How does a binder grip a surface made of short helical stretches and proline-rich loops, where nonpolar rings and methyl groups lie beside exposed backbone? Covering the nonpolar groups is favorable, but any polar group covered along with them loses its water and needs a new partner. This is the problem posed by our target, cytochrome c from Cytophagaceae.

The target sequence is: MKTISKFIMTVALGVAAFGFEAKAEDFPADIKPLMQKYTCFACHKVDARLVGPAYKDVAKKKYSVDKIVALIAKPQPSNWPGYPPMAPMTNVPKEDAVKLAKYIISLK

We start from a helical minibinder of 88 residues, which faces the target with its second and third helices: QSRRELERAYRRARREMERLIREFERRTGDEEQVRILRQGLRQLELMYEWMLSGPYDASVAELIRMIEESIRAFREQVEKLLAEALSQ

Every structure and every verdict on binding here comes from prediction, and none from measurement. Each step makes a mutation in the template, meaning the best design so far.

## Isoleucine at 33

On helix 2 of the binder, Gln33 hydrogen-bonds to the backbone of the target's Lys37. What happens when Gln33Ile replaces its amide with a branched hydrocarbon?

Predicted affinity falls, and the binder can no longer be placed reliably on the target. An isoleucine side chain cannot form a hydrogen bond, so losing the link to the backbone is a likely cause.

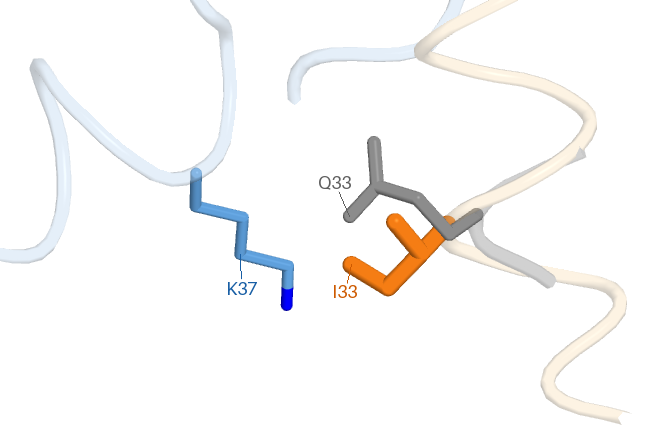
Gln33Ile beside the target's Lys37, with the old side chain in gray, the new one in orange and the target in blue. Here and below, any dashes link polar atoms that lie close in one sampled model; the text counts only contacts that most of the models share.

## Serine at 33

Can a hydroxyl do the amide's job? Gln33Ser puts a small polar group in place of the same link to the target's Lys37 backbone.

Again predicted affinity falls, and the binding geometry is uncertain. Serine can form hydrogen bonds but is much shorter than glutamine, which suggests that this position needs reach as well as polarity.

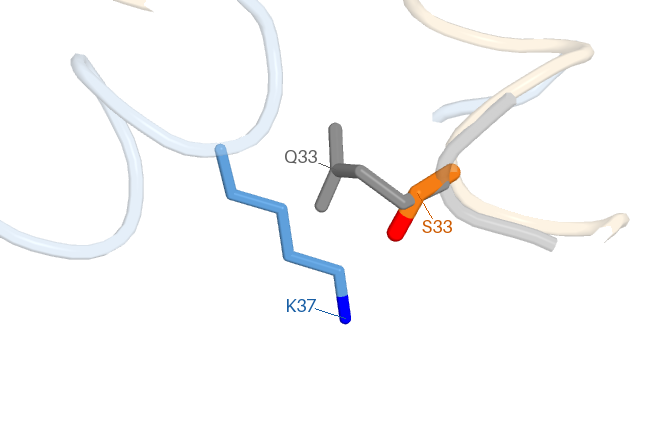
Gln33Ser, shown with Lys37 of the target.

## Valine at 50

Farther along helix 2, Trp50 lies against the target's Tyr83, Pro84 and Pro85. Will a smaller nonpolar residue serve, as in Trp50Val?

The mutation lowers predicted affinity and leaves no trustworthy model of the complex. Aromatic faces stack well against proline rings, and valine probably offers too little surface to cover this loop.

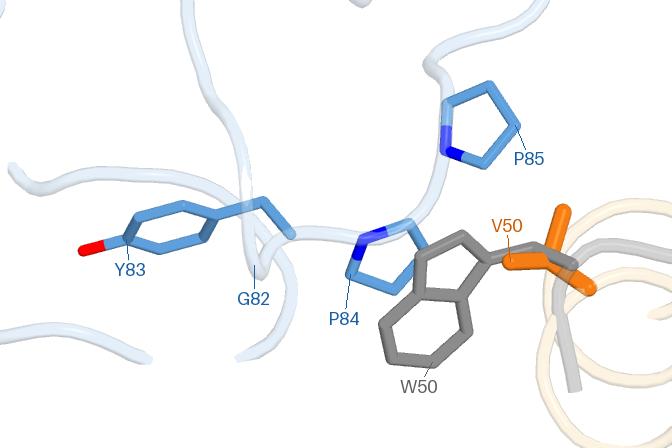
Trp50Val with the target's Gly82, Tyr83, Pro84 and Pro85.

## Glutamate at 77

On helix 3, Gln77 rests against the target's Thr39 and Phe41. What does Gln77Glu do by adding a charge to nearly the same shape?

Predicted affinity hardly moves, and the template keeps glutamine. Glu77 retains the contact with Phe41 but not Thr39, while the binder's Ile36 loses touch with the target's Asn91. Apparently those losses are minor or are offset elsewhere.

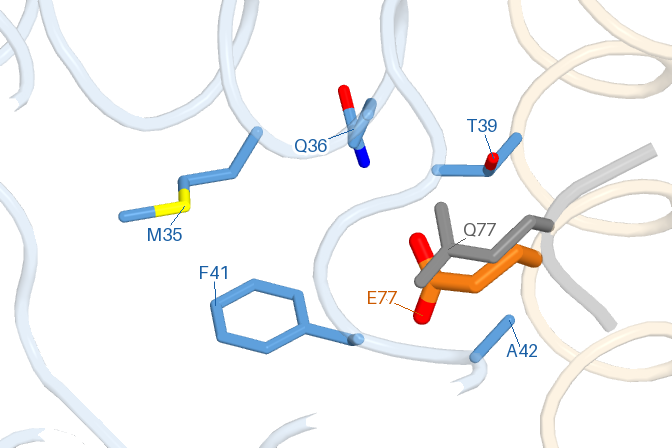
Gln77Glu among target residues including Gln36, Thr39 and Phe41.

## Glutamine at 66

Met66, also on helix 3, touches the target's Pro84. Does it matter if Met66Gln makes this side chain polar?

Predicted affinity stays about level, so methionine remains. Gln66 only grazes the target's Arg49, and the binder's Trp50 picks up a contact with the target's Gly82. The methionine contact seems dispensable, perhaps because other binder residues also cover Pro84.

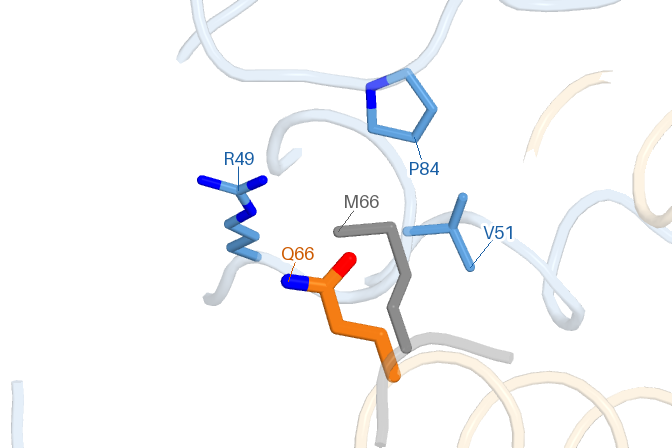
Met66Gln with Arg49, Val51 and Pro84 of the target.

## Methionine at 33

Methionine is flexible and about as long as glutamine. Can Gln33Met make up for the hydrogen bond to the target's Lys37 backbone?

Predicted affinity drops, with no dependable placement of the binder. Taken with isoleucine and serine, this suggests that neither length nor polarity is enough alone. Glutamine supplies both, and it stays.

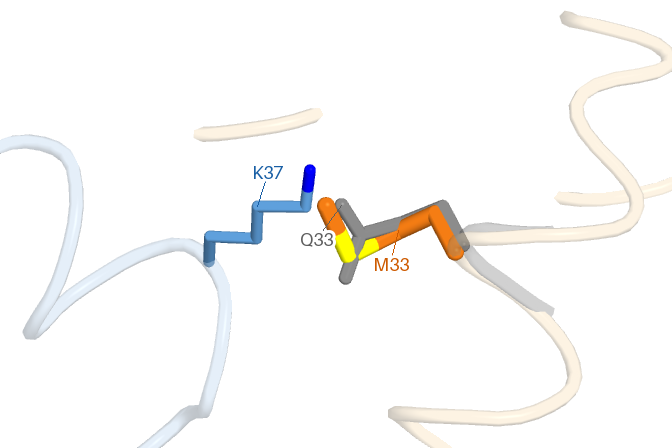
Gln33Met near the target's Lys37, with the variant laid onto the earlier design's pose.

## Tryptophan at 43

In the middle of helix 2, Gln43 hydrogen-bonds to the target backbone at Pro85 and Ala87 and leans on Met86. What comes of offering that loop a large ring through Gln43Trp?

The result is a fall in predicted affinity, and no clear binding arrangement emerges. An amide can both donate and accept hydrogen bonds, which suits exposed backbone. Tryptophan can only donate, so it probably cannot reproduce the pairing, and its bulk may add to the difficulty.

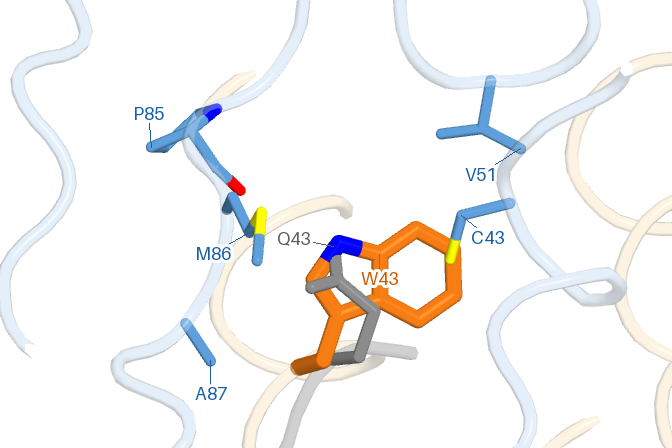
Gln43Trp with the target's Cys43, Val51, Pro85, Met86 and Ala87.

## Lysine at 62

Glu62 on helix 3 makes no lasting contact with the target. Can the charge reversal Glu62Lys act from a distance?

Predicted affinity is essentially unchanged, and the mutation is set aside. Lys62 finds no steady partner either, so the sign of the charge here appears to matter little.

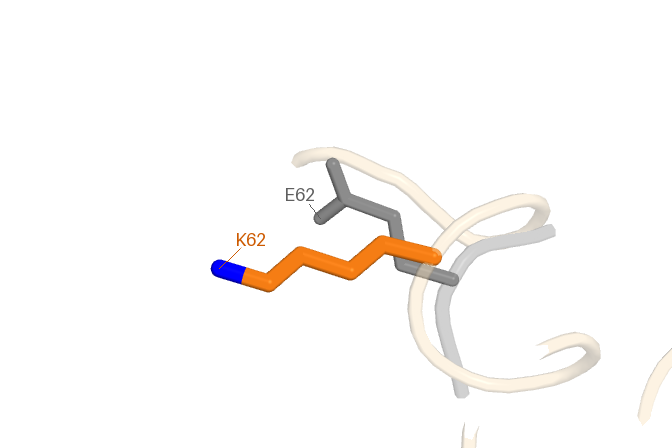
Glu62Lys, with no target residue close enough to be drawn.

## Tyrosine at 46

Leu46 on helix 2 sits against the target's Pro85 and Ala87. How does the larger, aromatic side chain of Leu46Tyr fare?

It leaves predicted affinity about where it was, so the starting design is still the template. Tyr46 keeps those contacts and extends to the target's Met86 and Pro88, while the binder's Gln39 loses contact with the target's Asn91. Touching more residues need not improve the fit overall.

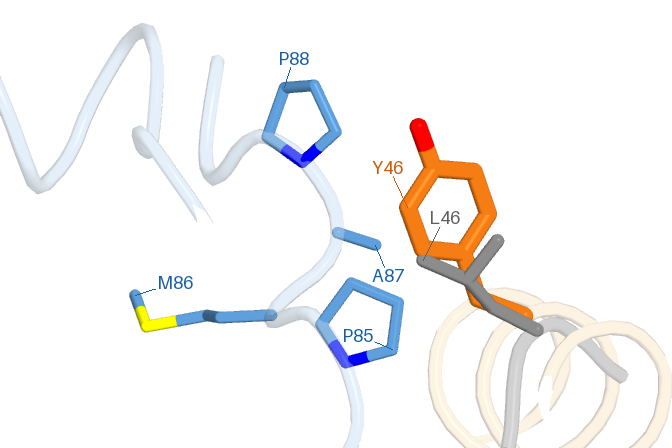
Leu46Tyr alongside the target's Pro85, Met86, Ala87 and Pro88.

## Histidine at 70

Ser70 on helix 3 only brushes the target's Ala42 and Val51. What follows when Ser70His puts an imidazole ring there?

Predicted affinity rises sharply, and this design becomes the template. His70 presses against Ala42 and Val51 and forms a hydrogen bond to the Ala42 backbone. The likely explanation is that the ring fills space that serine left open, covering nonpolar surface while giving a backbone group a polar partner.

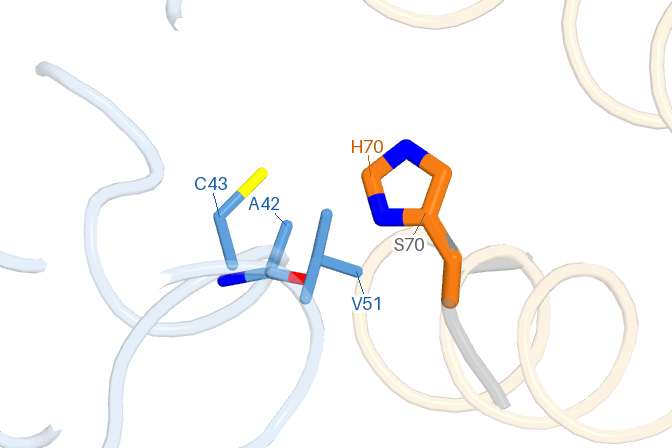
Ser70His with the target's Ala42, Cys43 and Val51, the old binder laid onto the new pose.

## Glutamate at 80

Farther along helix 3, Lys80 makes only glancing contact with the target's Gln36. Does reversing this charge with Lys80Glu make a difference?

Predicted affinity rises, and Glu80 joins His70 in the template. The new side chain hydrogen-bonds to Gln36. A carboxylate is a good acceptor for a glutamine's amide hydrogens, which may explain the gain.

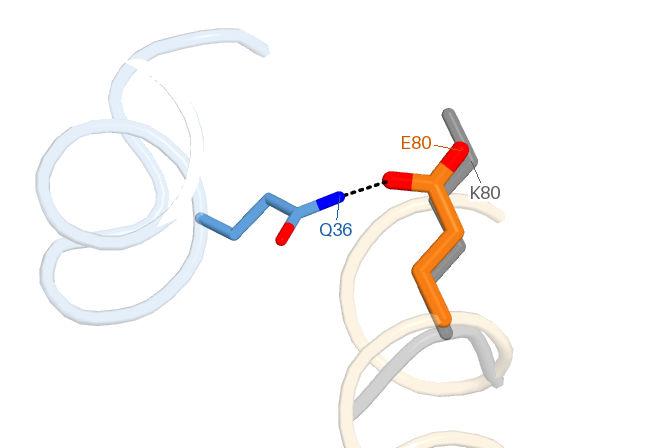
Lys80Glu beside Gln36 of the target.

## Methionine at 70

The template's His70 touches the target's Ala42 and Val51 and bonds to the Ala42 backbone. Would a flexible, nonpolar side chain do as well, as in His70Met?

With methionine, predicted affinity falls, so histidine stays. Met70 contacts the target's Cys43 and Val51, but both the packing and the hydrogen bond at Ala42 are gone. Filling the space appears to be only part of what histidine contributes.

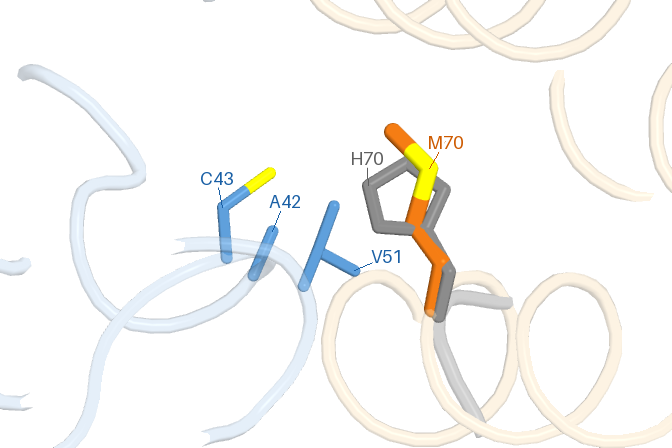
His70Met with the target's Ala42, Cys43 and Val51, the old binder laid onto the new pose.

## Asparagine at 39

In the current template, Gln39 on helix 2 hydrogen-bonds to the target's Asn91. What if Gln39Asn shortens it by one carbon?

There is little change in predicted affinity, and glutamine is retained. Asn39 only skims the target's Met89 and Asn91. Elsewhere, the binder's Gln43 gains contact with the target's Cys43, and the binder's Leu46 parts from the target's Pro85. The bond to Asn91 seems to be worth little, perhaps because water can readily replace it.

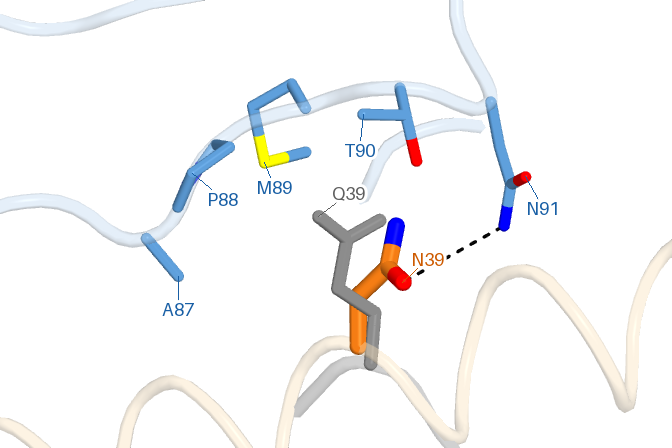
Gln39Asn along the target loop from Ala87 to Asn91.

## Valine at 74

Phe74 on helix 3 lies against the target's Ala42. Is a whole ring needed to cover so small a residue, or will Phe74Val suffice?

Predicted affinity goes down, and the template keeps phenylalanine. Val74 scarcely reaches Ala42. Since alanine projects so little from the target, the binder probably has to supply the bulk that closes the gap.

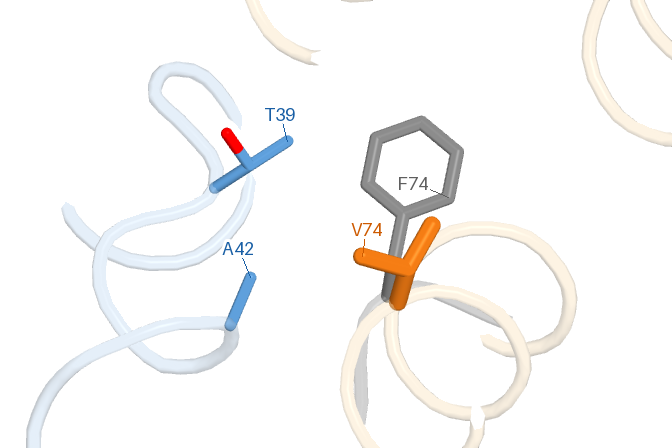
Phe74Val with Thr39 and Ala42 of the target.

## Leucine at 43

The binder's Gln43 bonds to the target backbone at Pro85 and Ala87, and in this template it touches Met86 and Ala87 too. How does Gln43Leu, with a hydrocarbon of similar size, compare?

Predicted affinity falls steeply, and the mutation is dropped. Leu43 fits against the target's Cys43, Met86 and Ala87 but makes no hydrogen bonds, and a new bond from the binder's Gln77 to the target's Cys40 backbone does not compensate. Leucine probably covers polar backbone without satisfying it. Together with the tryptophan result, this points to the amide as the important feature.

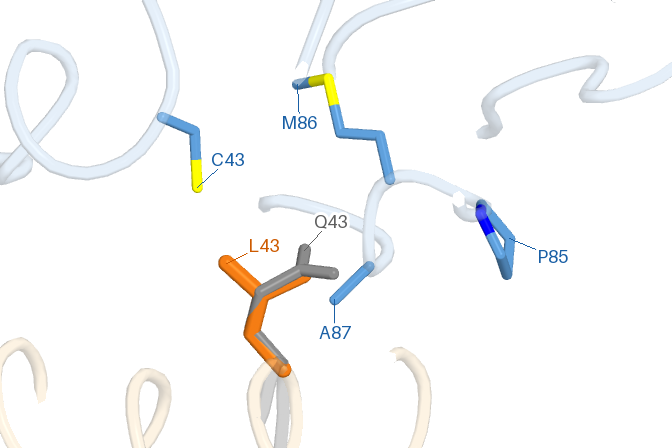
Gln43Leu with the target's Cys43, Pro85, Met86 and Ala87.

## Histidine at 80

The template's Glu80 hydrogen-bonds to the target's Gln36. What happens when Glu80His exchanges the negative charge for a polar ring?

Predicted affinity holds roughly steady, and glutamate remains. His80 also hydrogen-bonds to Gln36, and rests against it as well. The earlier gain at this position may therefore owe more to a suitable polar partner, or to removing lysine, than to negative charge itself.

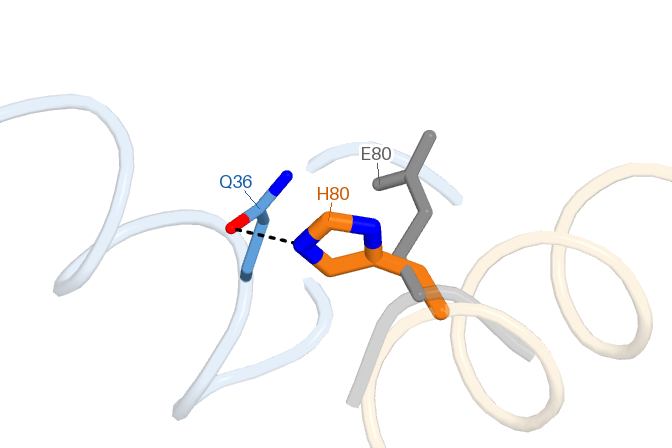
Glu80His next to the target's Gln36.

## Valine at 77

The binder's Gln77 still lies against the target's Thr39 and Phe41, where glutamate made little difference. What should we expect from the short, branched side chain of Gln77Val?

Predicted affinity rises, and valine enters the template. Val77 keeps Thr39 and Phe41 and adds contact with the target's Gln36. A compact nonpolar group plausibly suits the threonine methyl and the phenyl ring, and it avoids the cost of taking water away from an amide or a carboxylate.

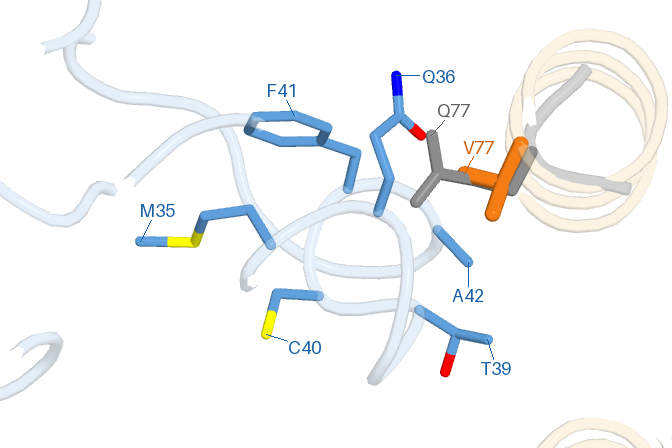
Gln77Val among target residues including Gln36, Thr39 and Phe41.

## What the target asks of a binder

The best design overall carries Ser70His + Lys80Glu + Gln77Val. Its predicted affinity is far above that of the starting design, and its interface is modelled with confidence.

Its sequence is: QSRRELERAYRRARREMERLIREFERRTGDEEQVRILRQGLRQLELMYEWMLSGPYDASVAELIRMIEEHIRAFREVVEELLAEALSQ

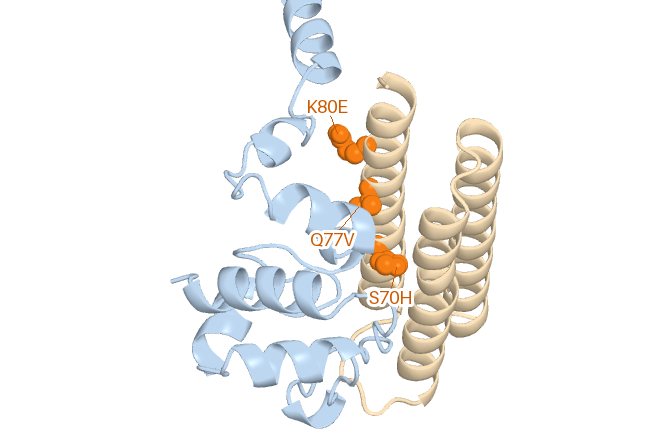
The whole final complex, with the target in pale blue, the binder in pale orange and the side chains that differ from the start as orange spheres.

Above all, the predictions favor polar side chains that reach the target's exposed backbone. The binder's Gln33 does this at the target's Lys37, Gln43 at Pro85 and Ala87, and His70 at Ala42. Positions 33 and 43 do best with a long amide, and position 70 with a ring that both packs and hydrogen-bonds.

Around these anchors, the predictions favor nonpolar side chains sized to the surface they meet. The binder's broad Trp50 covers the target loop from Gly82 to Pro85, its Phe74 reaches the small Ala42, and its compact Val77 sits against Gln36, Thr39 and Phe41. At binder position 80, glutamate is preferred to lysine and histidine does about as well, although the bond to the target's Gln36 is not among the final model's clear contacts. Binder positions 39, 46, 62 and 66 each tolerate the one substitution tried, without gain.

What the predictions disfavor is shrinking the aromatic residues at 50 and 74, shortening the side chain at 33, or trading any of the backbone-binding side chains for a hydrophobic one, even one of similar size.